Antibody variants against a biotin carboxyl carrier protein

The target is the biotin carboxyl carrier protein of acetyl-CoA carboxylase from the Bacteroidota/Chlorobiota group.

Target sequence: MEEKAKKPRFKSITVDETTYKTYTTKKFDERKPWEPDNPFKMVTFIPGTILKIFVKEGQEVKKGDTLLILEAMKMENEILAEINAKVKKIHAKVGDKIPKDYLFIEFE

Starting antibody Fv, with its heavy and light chains each numbered sequentially: VH: QVQLVQSGAEVKKPGASVKVSCKASGYTFTDYAINWVRQAPGQGLEWMGEIIHVSDNTYYDEKFQGRVTMTRDTSISTAYMELSRLRSDDTAVYYCARTNVKRREGMDYWGQGTTVTVSS VL: DIQMTQSPSFLSASVGDRVTITCRASQSVKSFLAWYQQKPEKAPKRLIYKASTLQSGVPSRFSGSGSGTEFTLTISSLQPEDFATYYCQQYRGTTGTFGQGTKLEIK

This is the structural model for those sequences.
Amino acid sequence: MEEKAKKPRFKSITVDETTYKTYTTKKFDERKPWEPDNPFKMVTFIPGTILKIFVKEGQEVKKGDTLLILEAMKMENEILAEINAKVKKIHAKVGDKIPKDYLFIEFE
Amino acid sequence: QVQLVQSGAEVKKPGASVKVSCKASGYTFTDYAINWVRQAPGQGLEWMGEIIHVSDNTYYDEKFQGRVTMTRDTSISTAYMELSRLRSDDTAVYYCARTNVKRREGMDYWGQGTTVTVSS
Amino acid sequence: DIQMTQSPSFLSASVGDRVTITCRASQSVKSFLAWYQQKPEKAPKRLIYKASTLQSGVPSRFSGSGSGTEFTLTISSLQPEDFATYYCQQYRGTTGTFGQGTKLEIK
Repeated sequence: MEEKAKKPRFKSITVDETTYKTYTTKKFDERKPWEPDNPFKMVTFIPGTILKIFVKEGQEVKKGDTLLILEAMKMENEILAEINAKVKKIHAKVGDKIPKDYLFIEFE
Repeated sequence: QVQLVQSGAEVKKPGASVKVSCKASGYTFTDYAINWVRQAPGQGLEWMGEIIHVSDNTYYDEKFQGRVTMTRDTSISTAYMELSRLRSDDTAVYYCARTNVKRREGMDYWGQGTTVTVSS
Repeated sequence: DIQMTQSPSFLSASVGDRVTITCRASQSVKSFLAWYQQKPEKAPKRLIYKASTLQSGVPSRFSGSGSGTEFTLTISSLQPEDFATYYCQQYRGTTGTFGQGTKLEIK
């Protein structure tokens, strides 16, 4: 029996604290595996415009510190440090329009 | 003892410029930003802009874009606000106030204010 | 731009009264809102920050509440030294917009 050789194609989706299971199509299963976030590299989830930058390269930051504000989908989004680290590189300037999946801050 | 001490009162004619200083003491100057807020006689508070000292980035209210310049000298812990092309409705008290850049808690300490009078 | 509207603009009250001042933002400022007290010919003084956090040294009769677009400042039992003008201020984005102020006078 090949049932143990293939896992069911489903994922959990949480809506209003309720988790649902769904089945996926073959195309969904062939997509690249999701990679974990690297807290030392900050990458955009959606395109946006850099409105304000609170830090500079070489500066120490603590978890929860505001790093910058990104305008996306007509909303201002505060981007916070997720770890205690030192800013290695800022790849964007105020006024820049940056695409999805763009590396905008590196830490060390 | 955090202190913000501003320069003295100024009397100016229309068309001139004014530069107000704000000397900070009692804290690490570069951990904070300085905001400039003005108040015309009998009126409310009006935010003019902010300078983040560590990066030298400035953010101005649209009303003052093109007329205001905010600067700082980190070696003497002093912020400056220069307003050009003065008009009579620029007559106001001008305050500096600090904000913690990364914690974002509003303006915790204020200067004493600098009166700028613009008259013919 | 985020606009801040306070109400009322003017309030007359007696010592011991409970006073509530409201501030409305034209769009969400989350909790990035502060309240200031200003007495005549003095610099403003911060009372509340992050919508509800009481500044150290401010009497506990002052409290702030709200988030998003609606905020209140409450004085639970008005004292003679509380007669002043009160301002809300948003500081979420690139600006630090003030409300127009609420003047609180003794009845």

Every structure and binding outcome described here comes from computation, not from experiment.

The starting design serves as the first template, and the mutation Y59M, in heavy CDR-H2, lowers its predicted affinity. Heavy Tyr59 lies against target Lys52 and hydrogen bonds to the backbone of target Ile53. Methionine has neither the flat ring nor the hydroxyl, which probably explains the loss, although the variant cannot be placed reliably on the target.

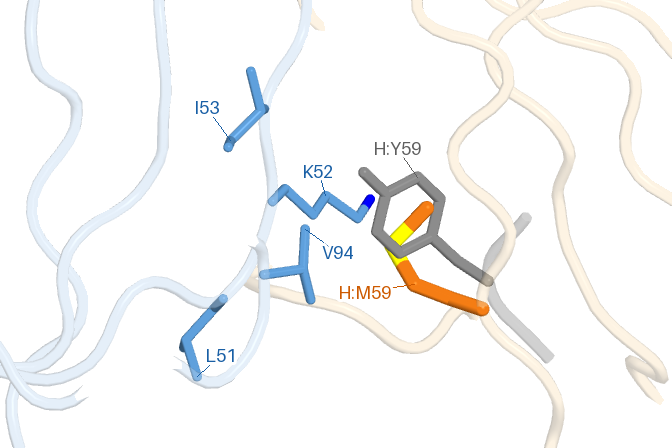
Heavy Y59M is shown with the old side chain in gray, the new one in orange, and target Leu51, Lys52, Ile53 and Val94 in blue. Each close-up shows one of several predicted models, with close polar atoms joined by dashes; the description keeps to bonds found in a majority of the models.

Light G93Q, in CDR-L3, is computed to be unfavorable. Light Gly93 only grazes target Lys52, Ile69 and Glu76, and the glutamine variant has no dependable binding geometry. A glycine with little contact can still matter: it may leave room for the target or allow a backbone turn that other residues resist.

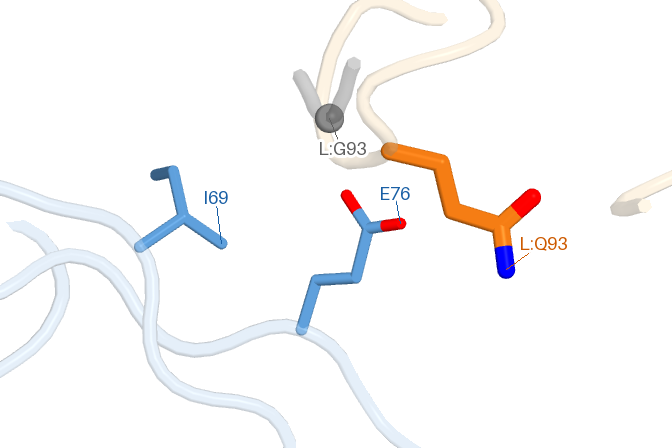
Light G93Q is shown beside target Ile69 and Glu76.

With heavy I52Y and light T94L together, predicted affinity is lower. In the template, heavy Ile52 rests on target Phe54, while light Thr94 sits against the strand residues Leu51 and Lys52 of the target. Both replacements are bulkier and may crowd these surfaces, but the modelled complex is uncertain and neither mutation can be blamed alone.

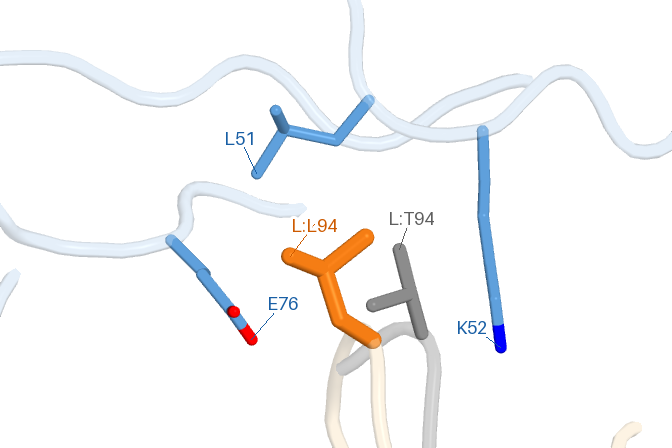
Light T94L appears with target Leu51, Lys52 and Glu76.

Light F32V, in CDR-L1, leaves predicted affinity about the same and is not kept. The phenylalanine ring covers target Glu78, which the shorter valine hardly reaches. Light Lys30 and Arg92 lose their salt bridges to that glutamate, but heavy Arg104 gains one, and the backbone of light Thr94 forms hydrogen bonds to target Lys52 and Glu76. These exchanges may roughly cancel.

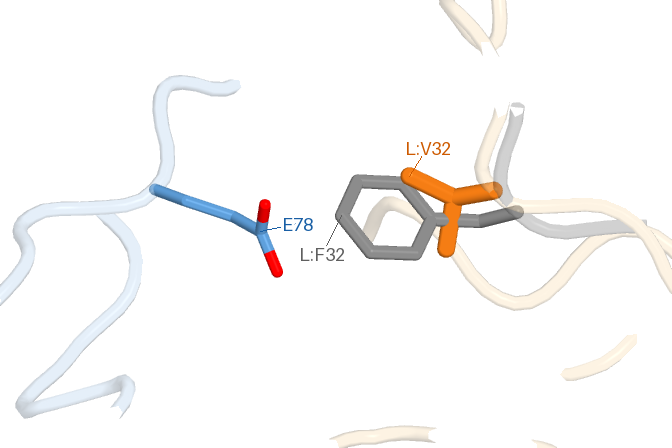
Light F32V is drawn next to target Glu78.

Light R92K is computed to be roughly neutral, so the template stands. Light Arg92 hydrogen bonds to the backbone of target Glu76 and forms a salt bridge with target Glu78, whereas lysine merely brushes target Ile69 and Glu76. Light Lys30 also loses its bridge to Glu78. Heavy Arg104 again pairs with that glutamate, suggesting that nearby positive side chains can stand in for one another.

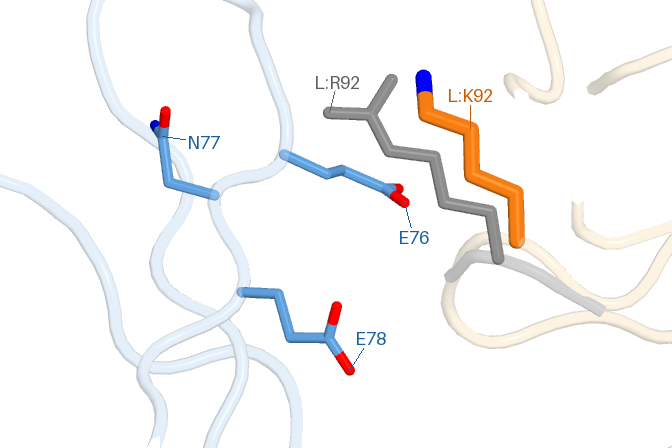
Light R92K is shown along target Glu76, Asn77 and Glu78.

Heavy V101Y with light F32Y gives higher predicted affinity, and this variant becomes the template. In CDR-H3, heavy Tyr101 keeps valine's contact with target Phe54 and adds a hydrogen bond to target Gln59. Light Tyr32 lies on target Glu78 much as phenylalanine does. Nearby, the backbone of heavy Lys102 gains a hydrogen bond to target Thr66, and heavy Arg103 pairs with target Asp65. The new contacts cluster in CDR-H3, but this variant cannot separate the two mutations.

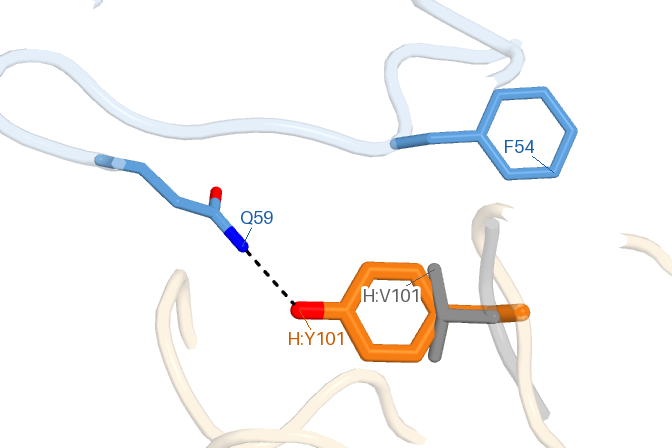
Heavy V101Y appears with target Phe54 and Gln59.

Combining heavy K102Y and R104I is computed to be strongly unfavorable. Heavy Lys102 contacts target Val55, forms a salt bridge with target Asp65, and hydrogen bonds to target Thr66 and the backbone of target Glu60. Heavy Arg104 lies against target Phe54 and Thr66. The variant finds no convincing position on the target, perhaps because a ring and a branched side chain fit poorly where long, flexible, positive ones sat.

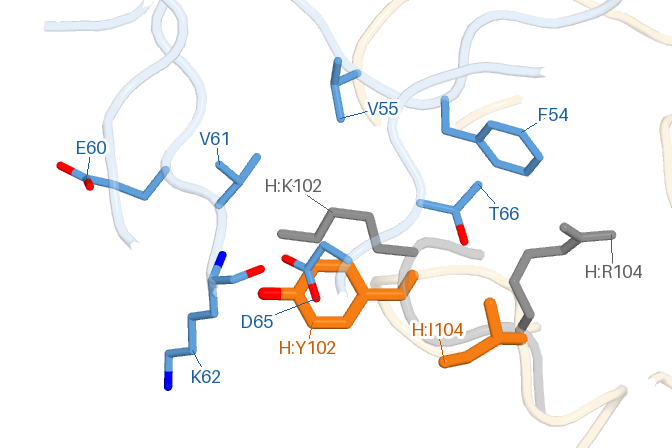
Heavy K102Y and R104I are laid onto the template's pose, among target Phe54, Val55, Glu60, Asp65 and Thr66.

For heavy R104S with light Y32E, predicted affinity is much lower. Serine is probably too short to replace the arginine against target Phe54 and Thr66, and the light mutation swaps a ring resting on target Glu78 for a like charge. Either could be costly, and the modelled complex is too uncertain to distinguish them.

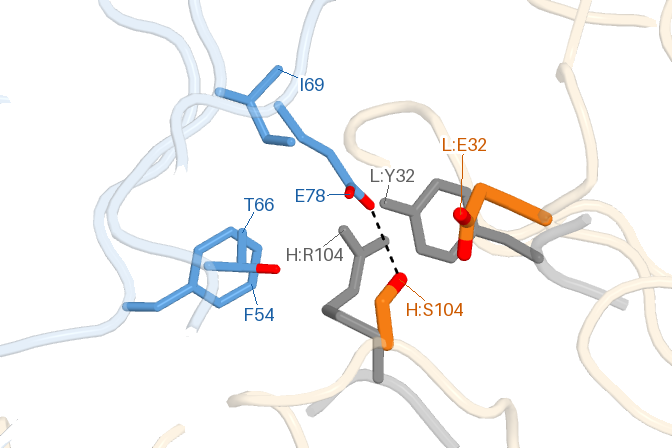
Heavy R104S and light Y32E are shown with target Phe54, Thr66, Ile69 and Glu78.

Heavy R104S on its own lowers predicted affinity sharply. No trustworthy complex emerges even with light Tyr32 in place, so losing this arginine is enough for a large drop. Its contact with target Phe54 and Thr66 is the likely reason, since arginine offers a long packing surface as well as a charge. The separate cost of light Y32E remains unknown.

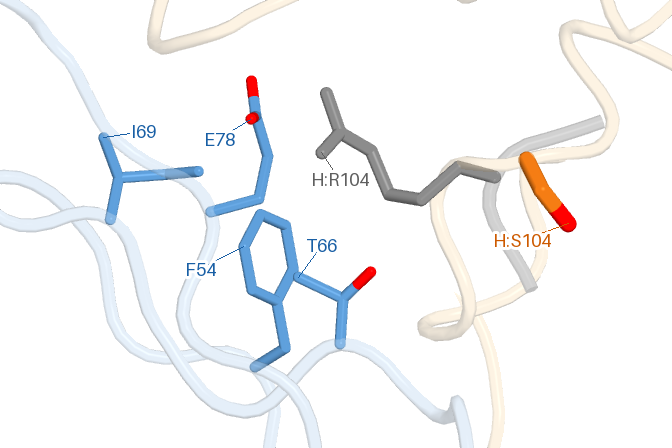
Heavy R104S is drawn near target Phe54, Thr66, Ile69 and Glu78.

The pair heavy Y101V and light R92K is computed to be unfavorable. Valine still meets target Phe54 but gives up the hydrogen bond to target Gln59. Lysine leans on target Glu76 without arginine's hydrogen bond to that backbone or its salt bridge to target Glu78. Because light R92K is about neutral in the starting design, the loss of heavy Tyr101 is the likelier cause.

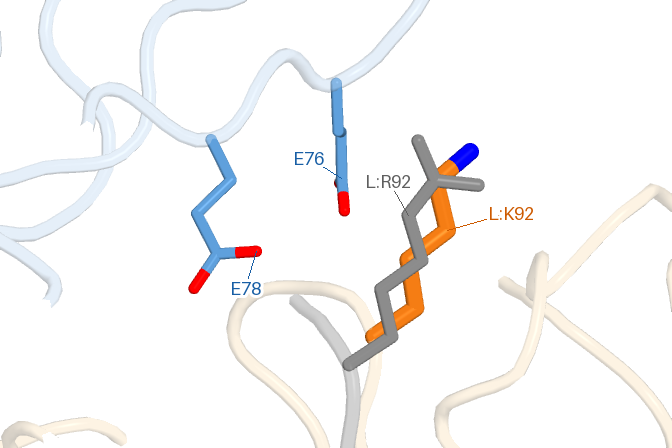
Light R92K appears beside target Glu76 and Glu78.

Heavy K102L with heavy R103G makes little difference to predicted affinity, and neither is carried forward. Leucine only skims target Gln59, Glu60 and Asp65, and glycine scarcely meets Asp65. The salt bridges to that aspartate disappear, as do hydrogen bonds to the target backbone at Glu60, Lys63 and Thr66. The contacts do not explain why so little changes, though exposed polar pairs often gain little over their interactions with water.

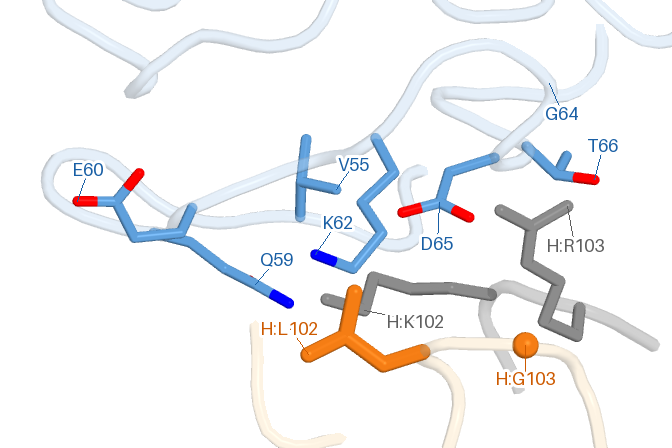
Heavy K102L and R103G are shown with target Val55, Gln59, Glu60, Lys62, Asp65 and Thr66.

With heavy K102P, predicted affinity is much higher, and the proline joins the template. It stays against target Val55 and Asp65 while giving up lysine's salt bridge and hydrogen bonds. Elsewhere, target Lys56 trades its contacts with heavy Val54 for a hydrogen bond to the backbone of heavy Thr30 and a salt bridge with heavy Asp31. Heavy His53 gains a hydrogen bond to the backbone of target Phe54, as heavy Ile52 comes off that residue. Proline restricts the backbone, so it may hold CDR-H3 in a shape that seats the neighboring loops better.

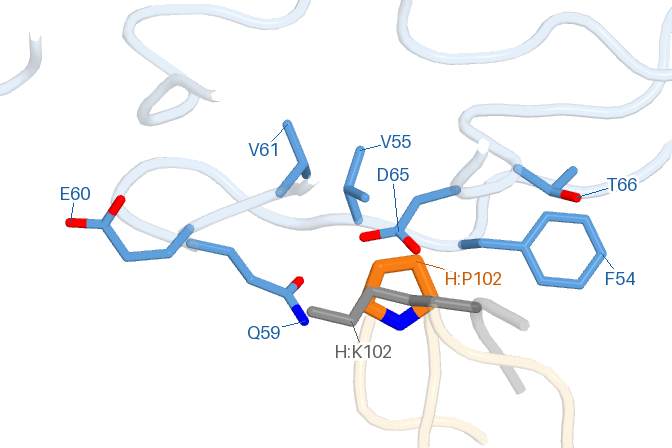
Heavy K102P is drawn among target Phe54, Val55, Gln59, Glu60, Asp65 and Thr66.

Heavy N57I together with heavy P102A is computed to be highly unfavorable. Isoleucine makes fuller contact with target Val94 than asparagine does, but alanine loses proline's fit against target Val55 and Asp65 and only grazes target Phe54 and Gln59. The antibody shifts, separating heavy Thr30 from target Lys56 and heavy His53 from Lys56 and the target Phe54 backbone. This fits a shaping role for proline, although the isoleucine may also contribute.

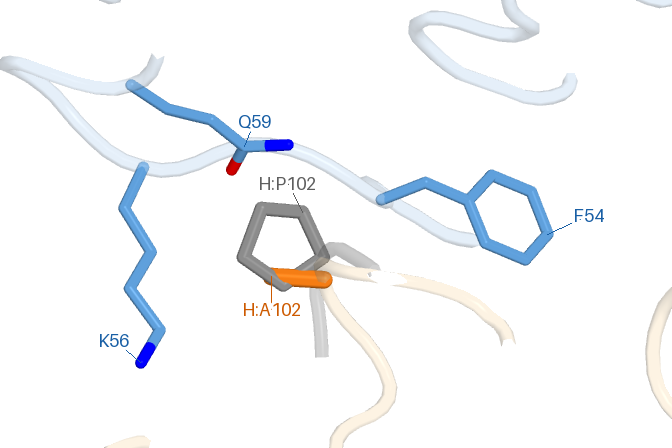
Heavy P102A is shown with target Phe54, Lys56 and Gln59, with the old antibody laid onto the new pose.

A variant carrying heavy D31P and light G93D has far lower predicted affinity. Proline cannot replace the salt bridge from heavy Asp31 to target Lys56, and the new aspartate brings bulk and negative charge to a spot near target Ile69 and Glu76. Both are plausible causes, but there is no reliable model of the complex in which to check them.

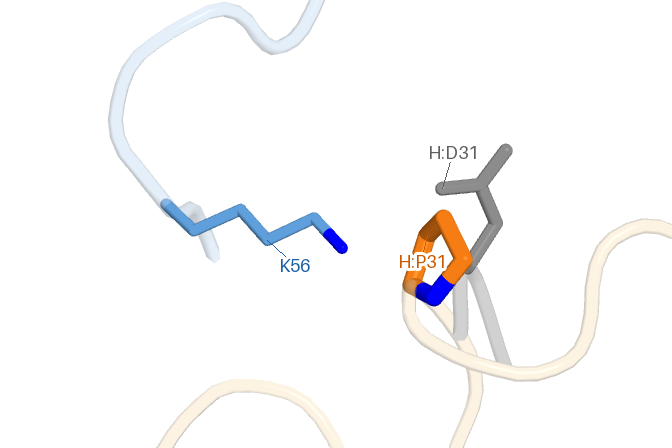
Heavy D31P is laid onto the template's pose beside target Lys56.

When heavy P102N is paired with heavy R104T, predicted affinity is much lower. The variant loses the proline that meets target Val55 and Asp65, along with the arginine that covers target Phe54 and now also hydrogen bonds to target Thr66. Its own placement is unresolved. Earlier single mutations show that both positions matter, so the loss may be shared.

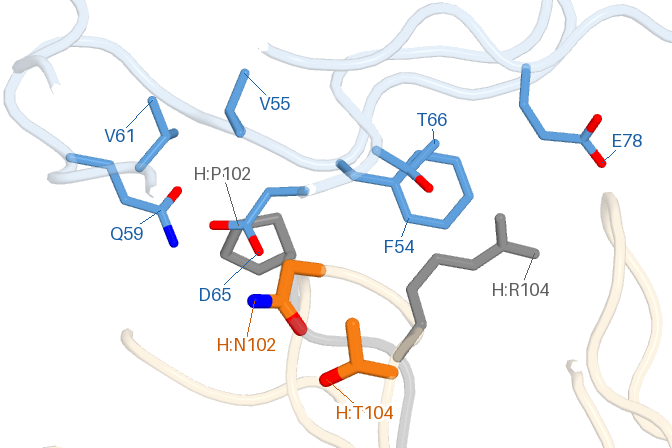
Heavy P102N and R104T are laid onto the template's pose near target Phe54, Val55, Asp65, Thr66 and Glu78.

Heavy S55D with heavy R103T is computed to be favorable, and both enter the template. Heavy Ser55 has no consistent target contact, while aspartate just reaches the oppositely charged target Lys93. Heavy Arg103 pairs with target Asp65 but also presses against the positive target Lys62; threonine gives up both, keeping only faint contact with Asp65. Heavy Ile52 also settles against target Lys52. Better charge matching at either mutated site could explain the gain.

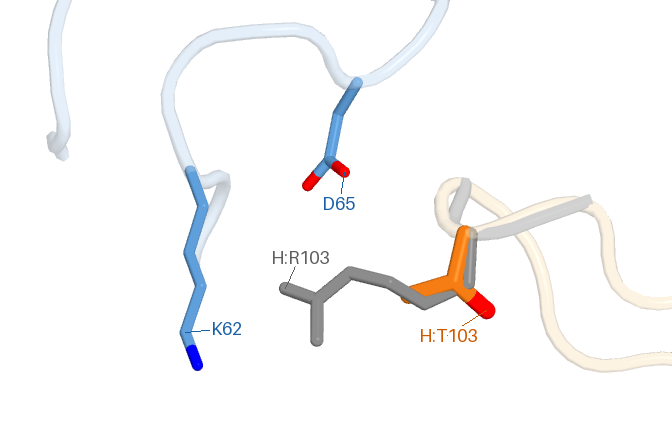
Heavy R103T appears with target Lys62 and Asp65.

Light Y32F leaves predicted affinity essentially unchanged, so tyrosine stays. Light Tyr32 hydrogen bonds to target Thr66 and rests on target Glu78, whereas phenylalanine makes only slight contact with either. The hydroxyl therefore seems to add little, which points again to heavy Tyr101 as the more useful of the tyrosines introduced together.

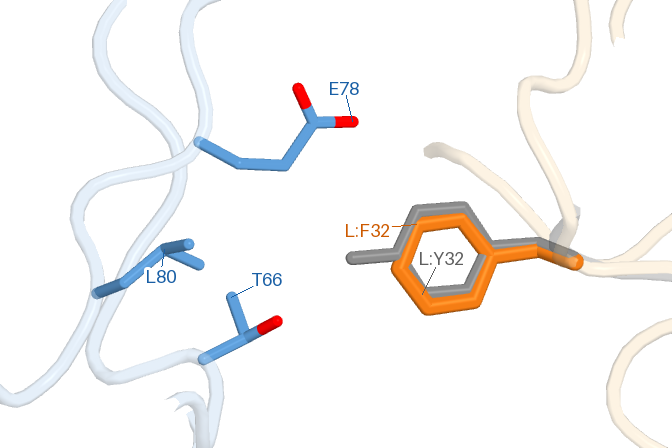
Light Y32F is shown near target Thr66, Glu78 and Leu80.

The best design of the series carries heavy S55D, V101Y, K102P and R103T with light F32Y. Its predicted affinity is much higher than that of the starting design, and its interface is modelled with confidence.

Its sequence is: VH: QVQLVQSGAEVKKPGASVKVSCKASGYTFTDYAINWVRQAPGQGLEWMGEIIHVDDNTYYDEKFQGRVTMTRDTSISTAYMELSRLRSDDTAVYYCARTNYPTREGMDYWGQGTTVTVSS VL: DIQMTQSPSFLSASVGDRVTITCRASQSVKSYLAWYQQKPEKAPKRLIYKASTLQSGVPSRFSGSGSGTEFTLTISSLQPEDFATYYCQQYRGTTGTFGQGTKLEIK

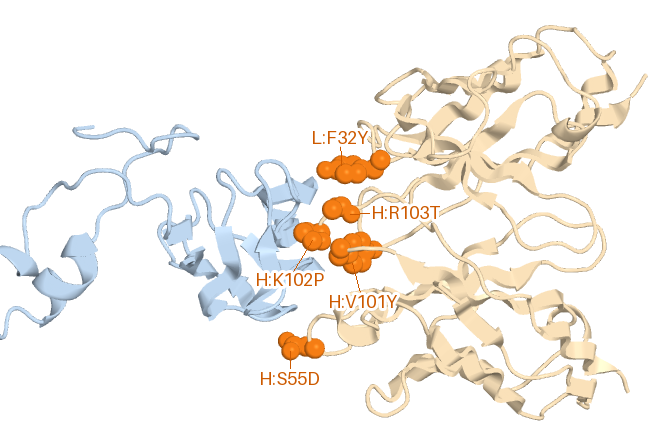
The whole final complex is shown with the target in pale blue, the antibody in pale orange, and side chains that differ from the start as orange spheres.

The predictions favor a binder that covers the target from Leu51 to Lys56 and reaches across to its Asp65, Thr66 and Glu78. The clearest preferences lie in heavy CDR-H3: proline at 102 against target Val55 and Asp65, and arginine at 104 against target Phe54 and Thr66. Tyrosine is probably preferred at heavy 101, where in the final model it contacts target Lys52 and Phe54 and hydrogen bonds through its backbone to target Gln59. Heavy 103, near target Lys62, can be small and neutral.

Around this core, the favored design meets target Lys52 with heavy Glu50 and the ring of heavy Tyr59, and target Lys56 with heavy Thr30, Asp31 and His53. Target Glu78 faces the positive light Lys30 and Arg92 and the ring of light Tyr32. This edge is more forgiving, tolerating lysine at light 92 and phenylalanine or valine at light 32 in the templates where each is tried alone.

The predictions argue against shortening heavy Arg104, replacing heavy Pro102, exchanging heavy Tyr59 for methionine, or putting a larger residue in place of light Gly93. Extra bulk at heavy 52 or light 94, an acid at light 32 and proline at heavy 31 are also suspect, though each appears only alongside another mutation. Overall, close packing and a suitable loop shape seem to matter more here than keeping every salt bridge.